The binder covered a patch of a bacterial carbohydrate-binding domain-containing protein that consisted mostly of loops, with some helix and strand, and was rich in aromatic side chains. The binder was a 125-residue nanobody (VHH) that met this surface with CDR1 and CDR3. All structures and effects described here were predicted by a structural model and have not been verified by measurement.

Target sequence: MRARVTFLASVASLVLGLFVNDAQAAEPERPVMTVKATKDFEVTGAGKAKAWDTVAWTPLSIRPEAAHDYKTQVKMLYSETGLYLLMDGTDSKLTASFTKDLEHLWTEDVYEAFFWPDEKLPLYFEYEISPLNYELPILVPNVDGKFMGWTPWMYDGGRKTRKAIHITGGKAESGAEIQGWRAEVFFPYELLRPLGNVPPKPGSRWRANFYRMDYDGGKRTQWDWSRVGPSFHEFEKFGTLVFE

Starting nanobody: QVQLQESGGGTVQPGGSLKLSCSAAPEVAKYIQSMGWFRQAPGQEREFVAGIRSYGGTTYYADSVKGRFTISRDNAMNAVYLQMNSVKAEDTAVYYCAAGESPYINRHPLAYFYWGQGTQVTVSS

Modelled complex:
């Protein structure tokens, strides 16, 4: 289905057409992000590699019932060996007490990335990272259109992520006043290979989404790239990465 | 709007029994991997009471209710129950149903995204 986009308030409300237009609940068009190729580079947390200078930021949208108006944005690149993710958000105070990987990171400040490279396979990857540089990488089976739970998915050696955090305006500790933080992450294809359609080639398409949770003063604010309903696991509503 | 719906609250005498029920709305039921009960007495923080995994049926209890409360699940109805036996005055609280997308039970309320509006249980003679 294509959504038509007619900006000019297109139609006035009509007694029959009612709410302008058109249609009875056309599904929203899902967002698309172009992922450019790069040579490999060192991840530093701050996104200082020159390759990032050629990529425009993609904003995430704040979800309803937000407690704050912080901004969140993402960039991606890919190489012969893996994917690069850079997430950036403004934040006035860290809520980040975990000190090891595989904790339930979504209960504190967190960035998340979801990759579903081959829609014909019943498996996608979810990655979570905290401001203190701890990660929760997981595999999520989605058999017959159903979310079937998840399990941790970590490797050592050539399959391990490379990751770093950069905090602006404060210290890397829970409760610190800050201005924002970035996560820079490299996912080797050896980690992602079970998902199919890996490595991507020019023209490859992956379903994907990006999220953030932030907790200030006990209040949770959430962001998504492609808007989903009550669950971040609404994989039918993910956006699309298009590899150049 | 209402993602989980509790029922069964009320007044019960010390030593008595009460059964709470909770059902999940269809739009969230397919994402639920664990369910549980929390409670909150006036002036207190919300505390974990009991939890159950969607698959396998593994149950978890707060020490204060072990041996007296039983959590159970009806997979066909996407429902969870809390059987409260031998109730004490200290069990007086608003009881909240909670559900999450993790198959791993966490006793912290922030681990759960779906909540009921609460049902009052009062233990009094």

Residues are numbered sequentially along each chain, without an antibody numbering scheme. Each variant carried one edit to the nanobody and was compared with the reference, meaning the best design up to that point.

## Variant 1: Y31R

Y31, in CDR1, lay against the target's F147, S231, H233 and E234. Replacing it with arginine was predicted to weaken binding severely, and the starting design remained the reference. The model could not place the variant reliably. A flexible, charged chain was probably a poor substitute for a flat ring here, even with the acidic E234 nearby.

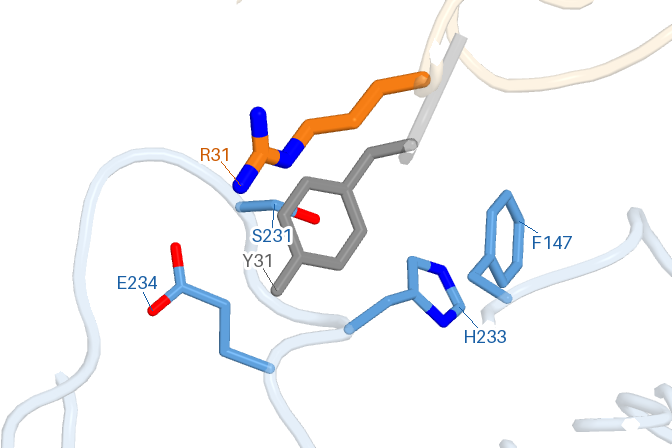
Y31R beside target F147, S231, H233 and E234, with the old side chain in gray, the new one in orange and target residues in blue. Dashes in these pictures mark polar contacts in a single prediction; the text counts only contacts that most of the models share.

## Variant 2: A111N

A111, in CDR3, made a backbone hydrogen bond to the target's W106. The asparagine variant ranked worse and was dropped. N111 bonded to the target's H104 instead, while the nanobody's N106 lost its own bond to that histidine. The larger polar side chain may have competed for a partner that was already taken.

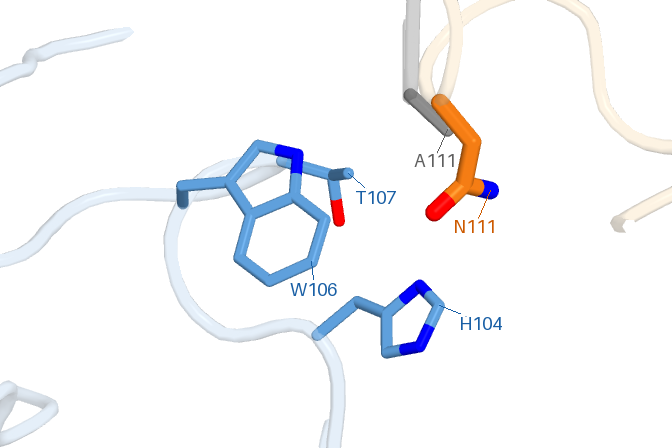
A111N with target H104, W106 and T107.

## Variant 3: L110F

The CDR3 residue L110 rested on the target's T107 and Y215. Phenylalanine was predicted to boost binding, and this variant became the reference. F110 kept those contacts, reached G218 and formed a backbone hydrogen bond to R220, although A111 lost its bond to the target's W106. The broader ring probably covered this surface more fully than leucine had.

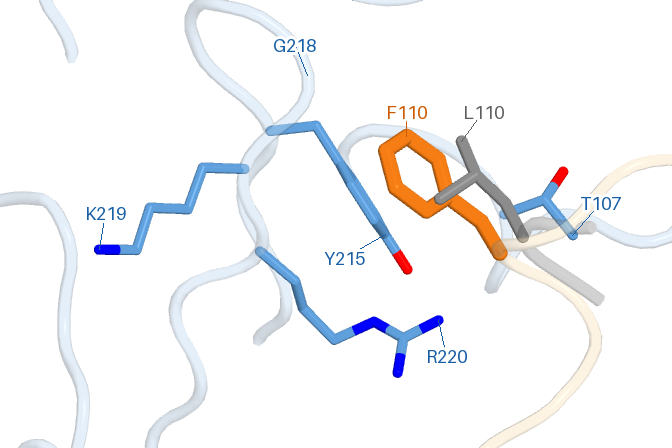
L110F with target T107, Y215, G218, K219 and R220.

## Variant 4: V28I

V28, in CDR1, touched the target's P230. Isoleucine was predicted to be tolerated, ranking about level with the reference, and was not carried forward. I28 sat against the same proline, so the extra carbon apparently added little.

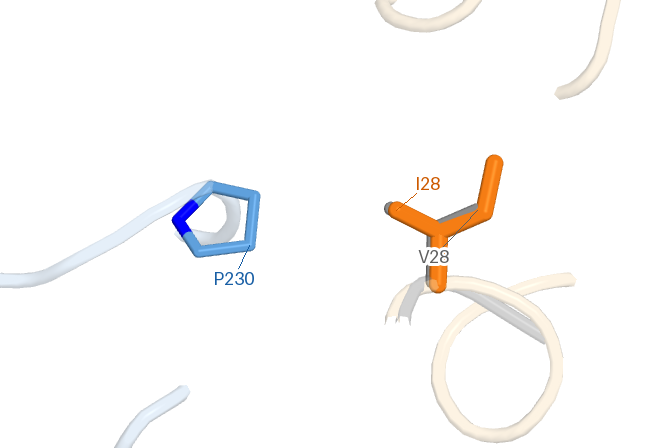
V28I with target P230.

## Variant 5: F110V

F110 contacted the target's T107, Y215 and G218, and its backbone bonded to R220. With valine in its place, the predicted effect was strongly negative, so F110 stayed. No dependable binding arrangement emerged. Valine is shorter than leucine or phenylalanine and branches close to the backbone, which may have cost it reach and disturbed the loop's shape.

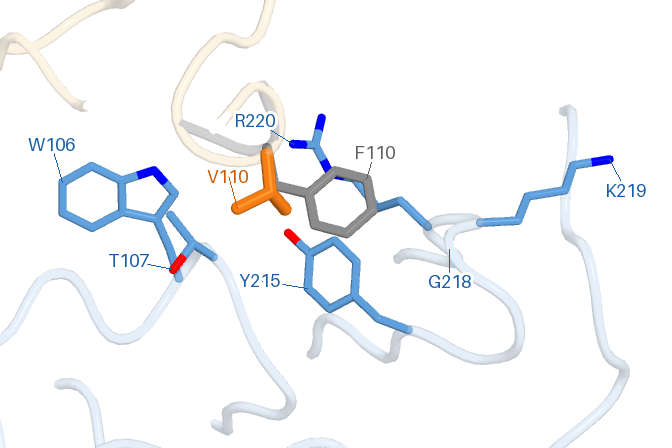
F110V laid onto the reference pose, with target W106, T107, Y215, G218, K219 and R220.

## Variant 6: P103V

P103, in CDR3, sat against the target's W150. The change to valine was predicted to diminish binding and was discarded. V103 made no consistent contact with the target, and the neighboring nanobody residue Y104 left the target's P152 for H104. Proline probably both fitted the tryptophan ring and held this stretch of CDR3 in shape.

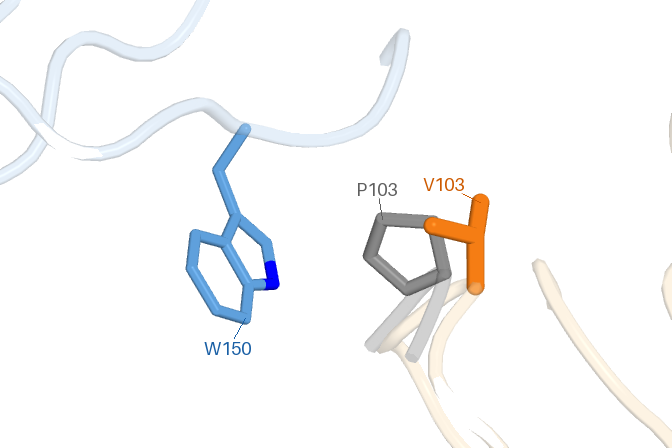
P103V with target W150.

## Variant 7: Y31A

In the reference, Y31 touched the target's F147, S231 and E234. Cutting it back to alanine was predicted to be highly damaging, and the tyrosine was retained. The model found no convincing placement for this variant, plausibly because a methyl group could not replace the surface that the ring had supplied.

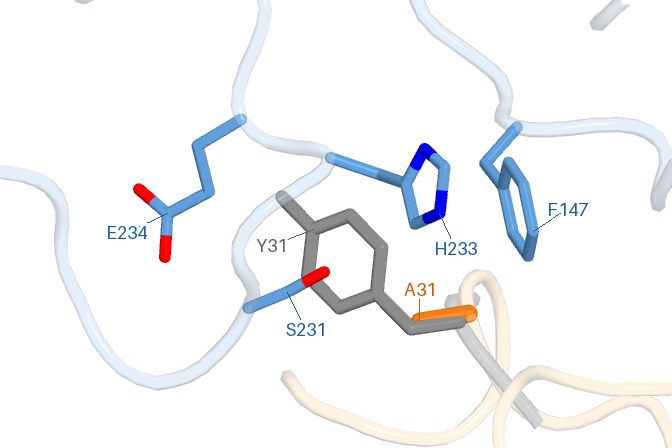
Y31A laid onto the reference pose, with target F147, S231, H233 and E234.

## Variant 8: Y31S

This edit put serine in place of the same tyrosine, which lay against the target's F147, S231 and E234. The variant ranked far worse, leaving the reference unchanged, and its position on the target was again uncertain. A hydroxyl on a short side chain did not stand in for tyrosine. Together with the arginine and alanine results, this suggested a need for the ring, though no other aromatic residue was tried.

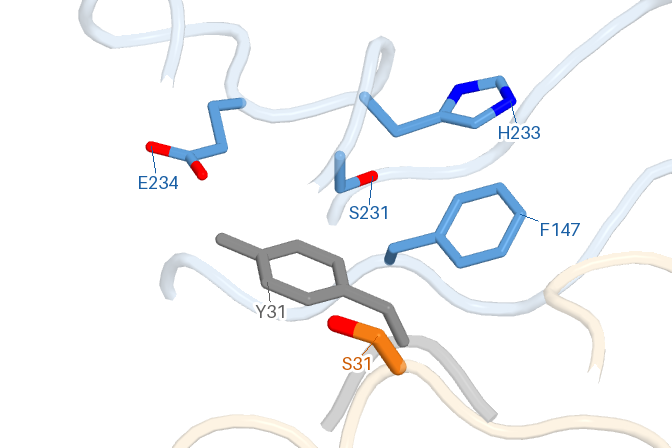
Y31S laid onto the reference pose, with target F147, S231, H233 and E234.

## Variant 9: F110P

Proline replaced F110, whose partners on the target were T107, Y215, G218 and, through the backbone, R220. The edit was predicted to weaken binding and was not kept. P110 held on to T107, Y215 and the R220 bond but no longer reached G218, while A111 regained its bond to the target's W106. Reduced coverage could account for the decline. Size alone did not explain why proline fared less badly than valine, but its constrained backbone may have helped preserve the loop.

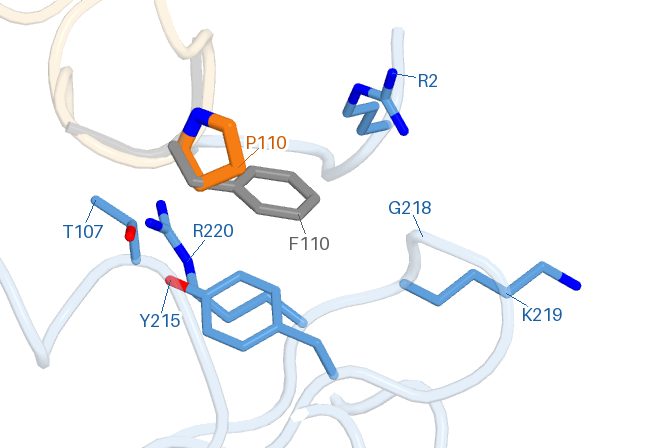
F110P with target R2, T107, Y215, G218, K219 and R220.

## Variant 10: N106T

The nanobody's N106, in CDR3, donated or accepted a hydrogen bond with the target's H104. For threonine, the predicted effect was negative, and asparagine stayed. T106 touched the histidine without bonding to it, and F110 lost its backbone bond to the target's R220. Threonine's hydroxyl, closer to the backbone than the amide, probably could not make the same link.

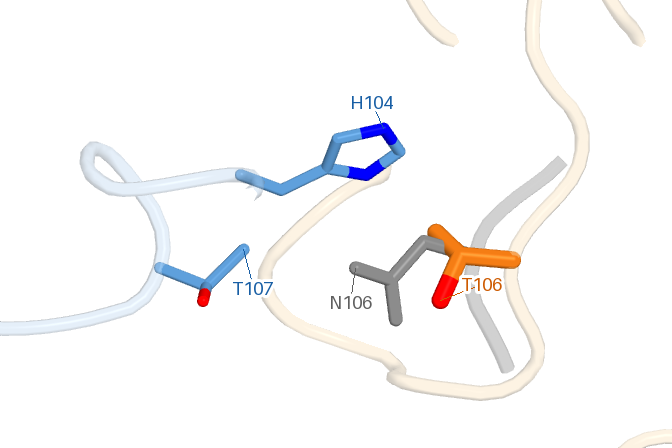
N106T with target H104 and T107.

## Variant 11: H108N

H108, in CDR3, had no persistent contact with the target. Asparagine was predicted to be advantageous, and the reference now carried L110F + H108N. N108 only grazed the target's T107, but A111 recovered its backbone bond to the target's W106. The benefit may have been indirect, with the smaller side chain letting the loop settle more closely.

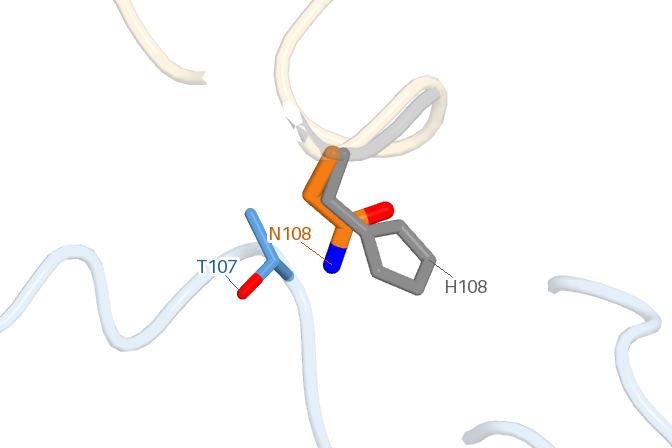
H108N with target T107.

## Variant 12: N106D

The nanobody's N106 both lay against the target's H104 and hydrogen-bonded to it. Aspartate was predicted to strengthen binding, so it joined the reference. D106 kept both interactions, while Y31 lost a hydrogen bond to the target's E234. The contacts alone did not explain the gain. Aspartate has nearly the same shape as asparagine, unlike threonine, and its charge may have made it a better partner for the histidine.

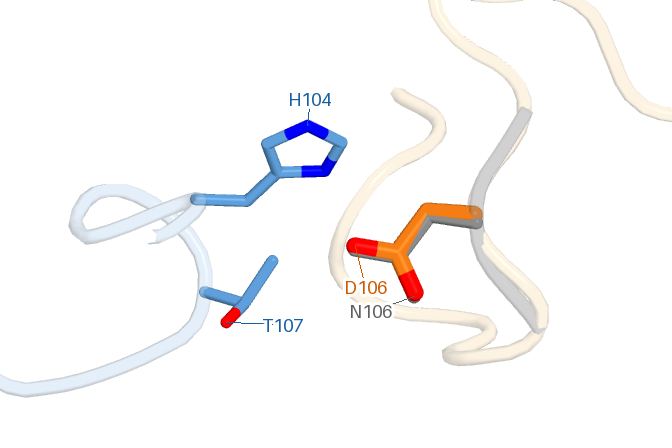
N106D with target H104 and T107.

## Variant 13: Q33N

Q33, in CDR1, rested on the target's F147 and G149. Shortening it to asparagine gave a variant that ranked worse and was set aside. N33 only brushed F147, M148 and G149, and the nanobody's Y114 lost its hydrogen bond to the backbone of the target's P230. With the amide unchanged, the likely cause was the loss of reach.

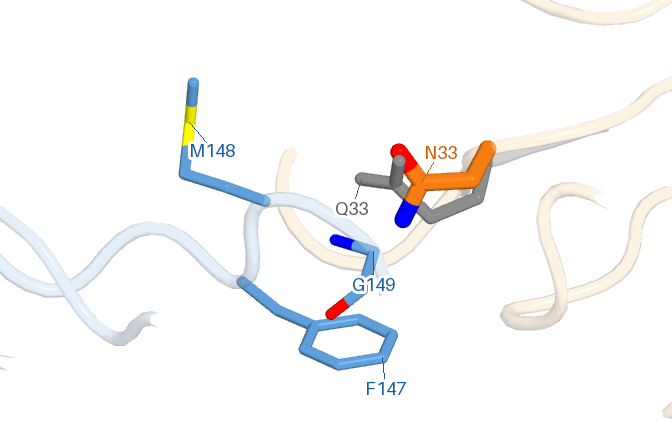
Q33N with target F147, M148 and G149.

## Variant 14: S102T

S102, in CDR3, lay against the target's W106 and W150. Threonine was predicted to diminish binding sharply, so serine was kept. T102 still touched both tryptophans, but contacts disappeared elsewhere: nanobody Q33 left the target's F147, Y104 left P152, and Y114 lost its bond to P230. The added methyl group may have crowded a tight spot and shifted the surrounding loops.

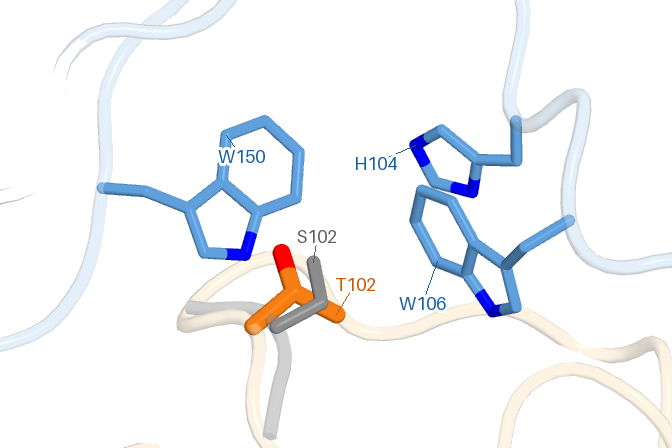
S102T with target H104, W106 and W150.

## The best design and what the target favored

The best design was variant 12, carrying L110F + H108N + N106D. It ranked far better than the starting nanobody, and its interface was predicted with confidence.

Final nanobody: QVQLQESGGGTVQPGGSLKLSCSAAPEVAKYIQSMGWFRQAPGQEREFVAGIRSYGGTTYYADSVKGRFTISRDNAMNAVYLQMNSVKAEDTAVYYCAAGESPYIDRNPFAYFYWGQGTQVTVSS

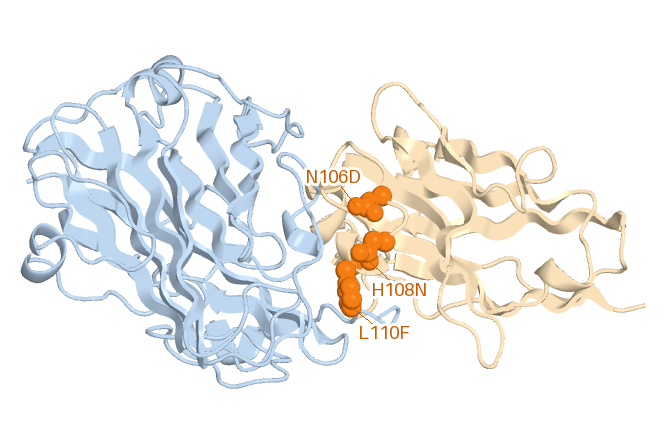
The whole final complex, with the target in pale blue, the nanobody in pale orange and the side chains that differ from the start as orange spheres.

In CDR1, the predictions favored tyrosine at 31, against the target's S231 and E234, and the full length of glutamine at 33 to reach F147 and G149. Position 28 accepted either valine or isoleucine beside the target's P230.

CDR3 carried most of the modelled interface. The predictions favored a small serine at 102 against the target's tryptophans, proline at 103 on W150, and aspartate at 106 facing H104. They also preferred asparagine to histidine at 108, a broad aromatic ring at 110 over the target's T107, Y215 and G218, and alanine at 111 against W106. The nanobody's E101, Y104, F113 and Y114 also made contacts but were never edited, so their preferences remained untested.

The predictions argued against removing the ring at nanobody position 31, shortening 33 or 110, adding bulk at 102, trading proline for valine at 103, giving up the hydrogen bond at 106, or placing a competing amide at 111.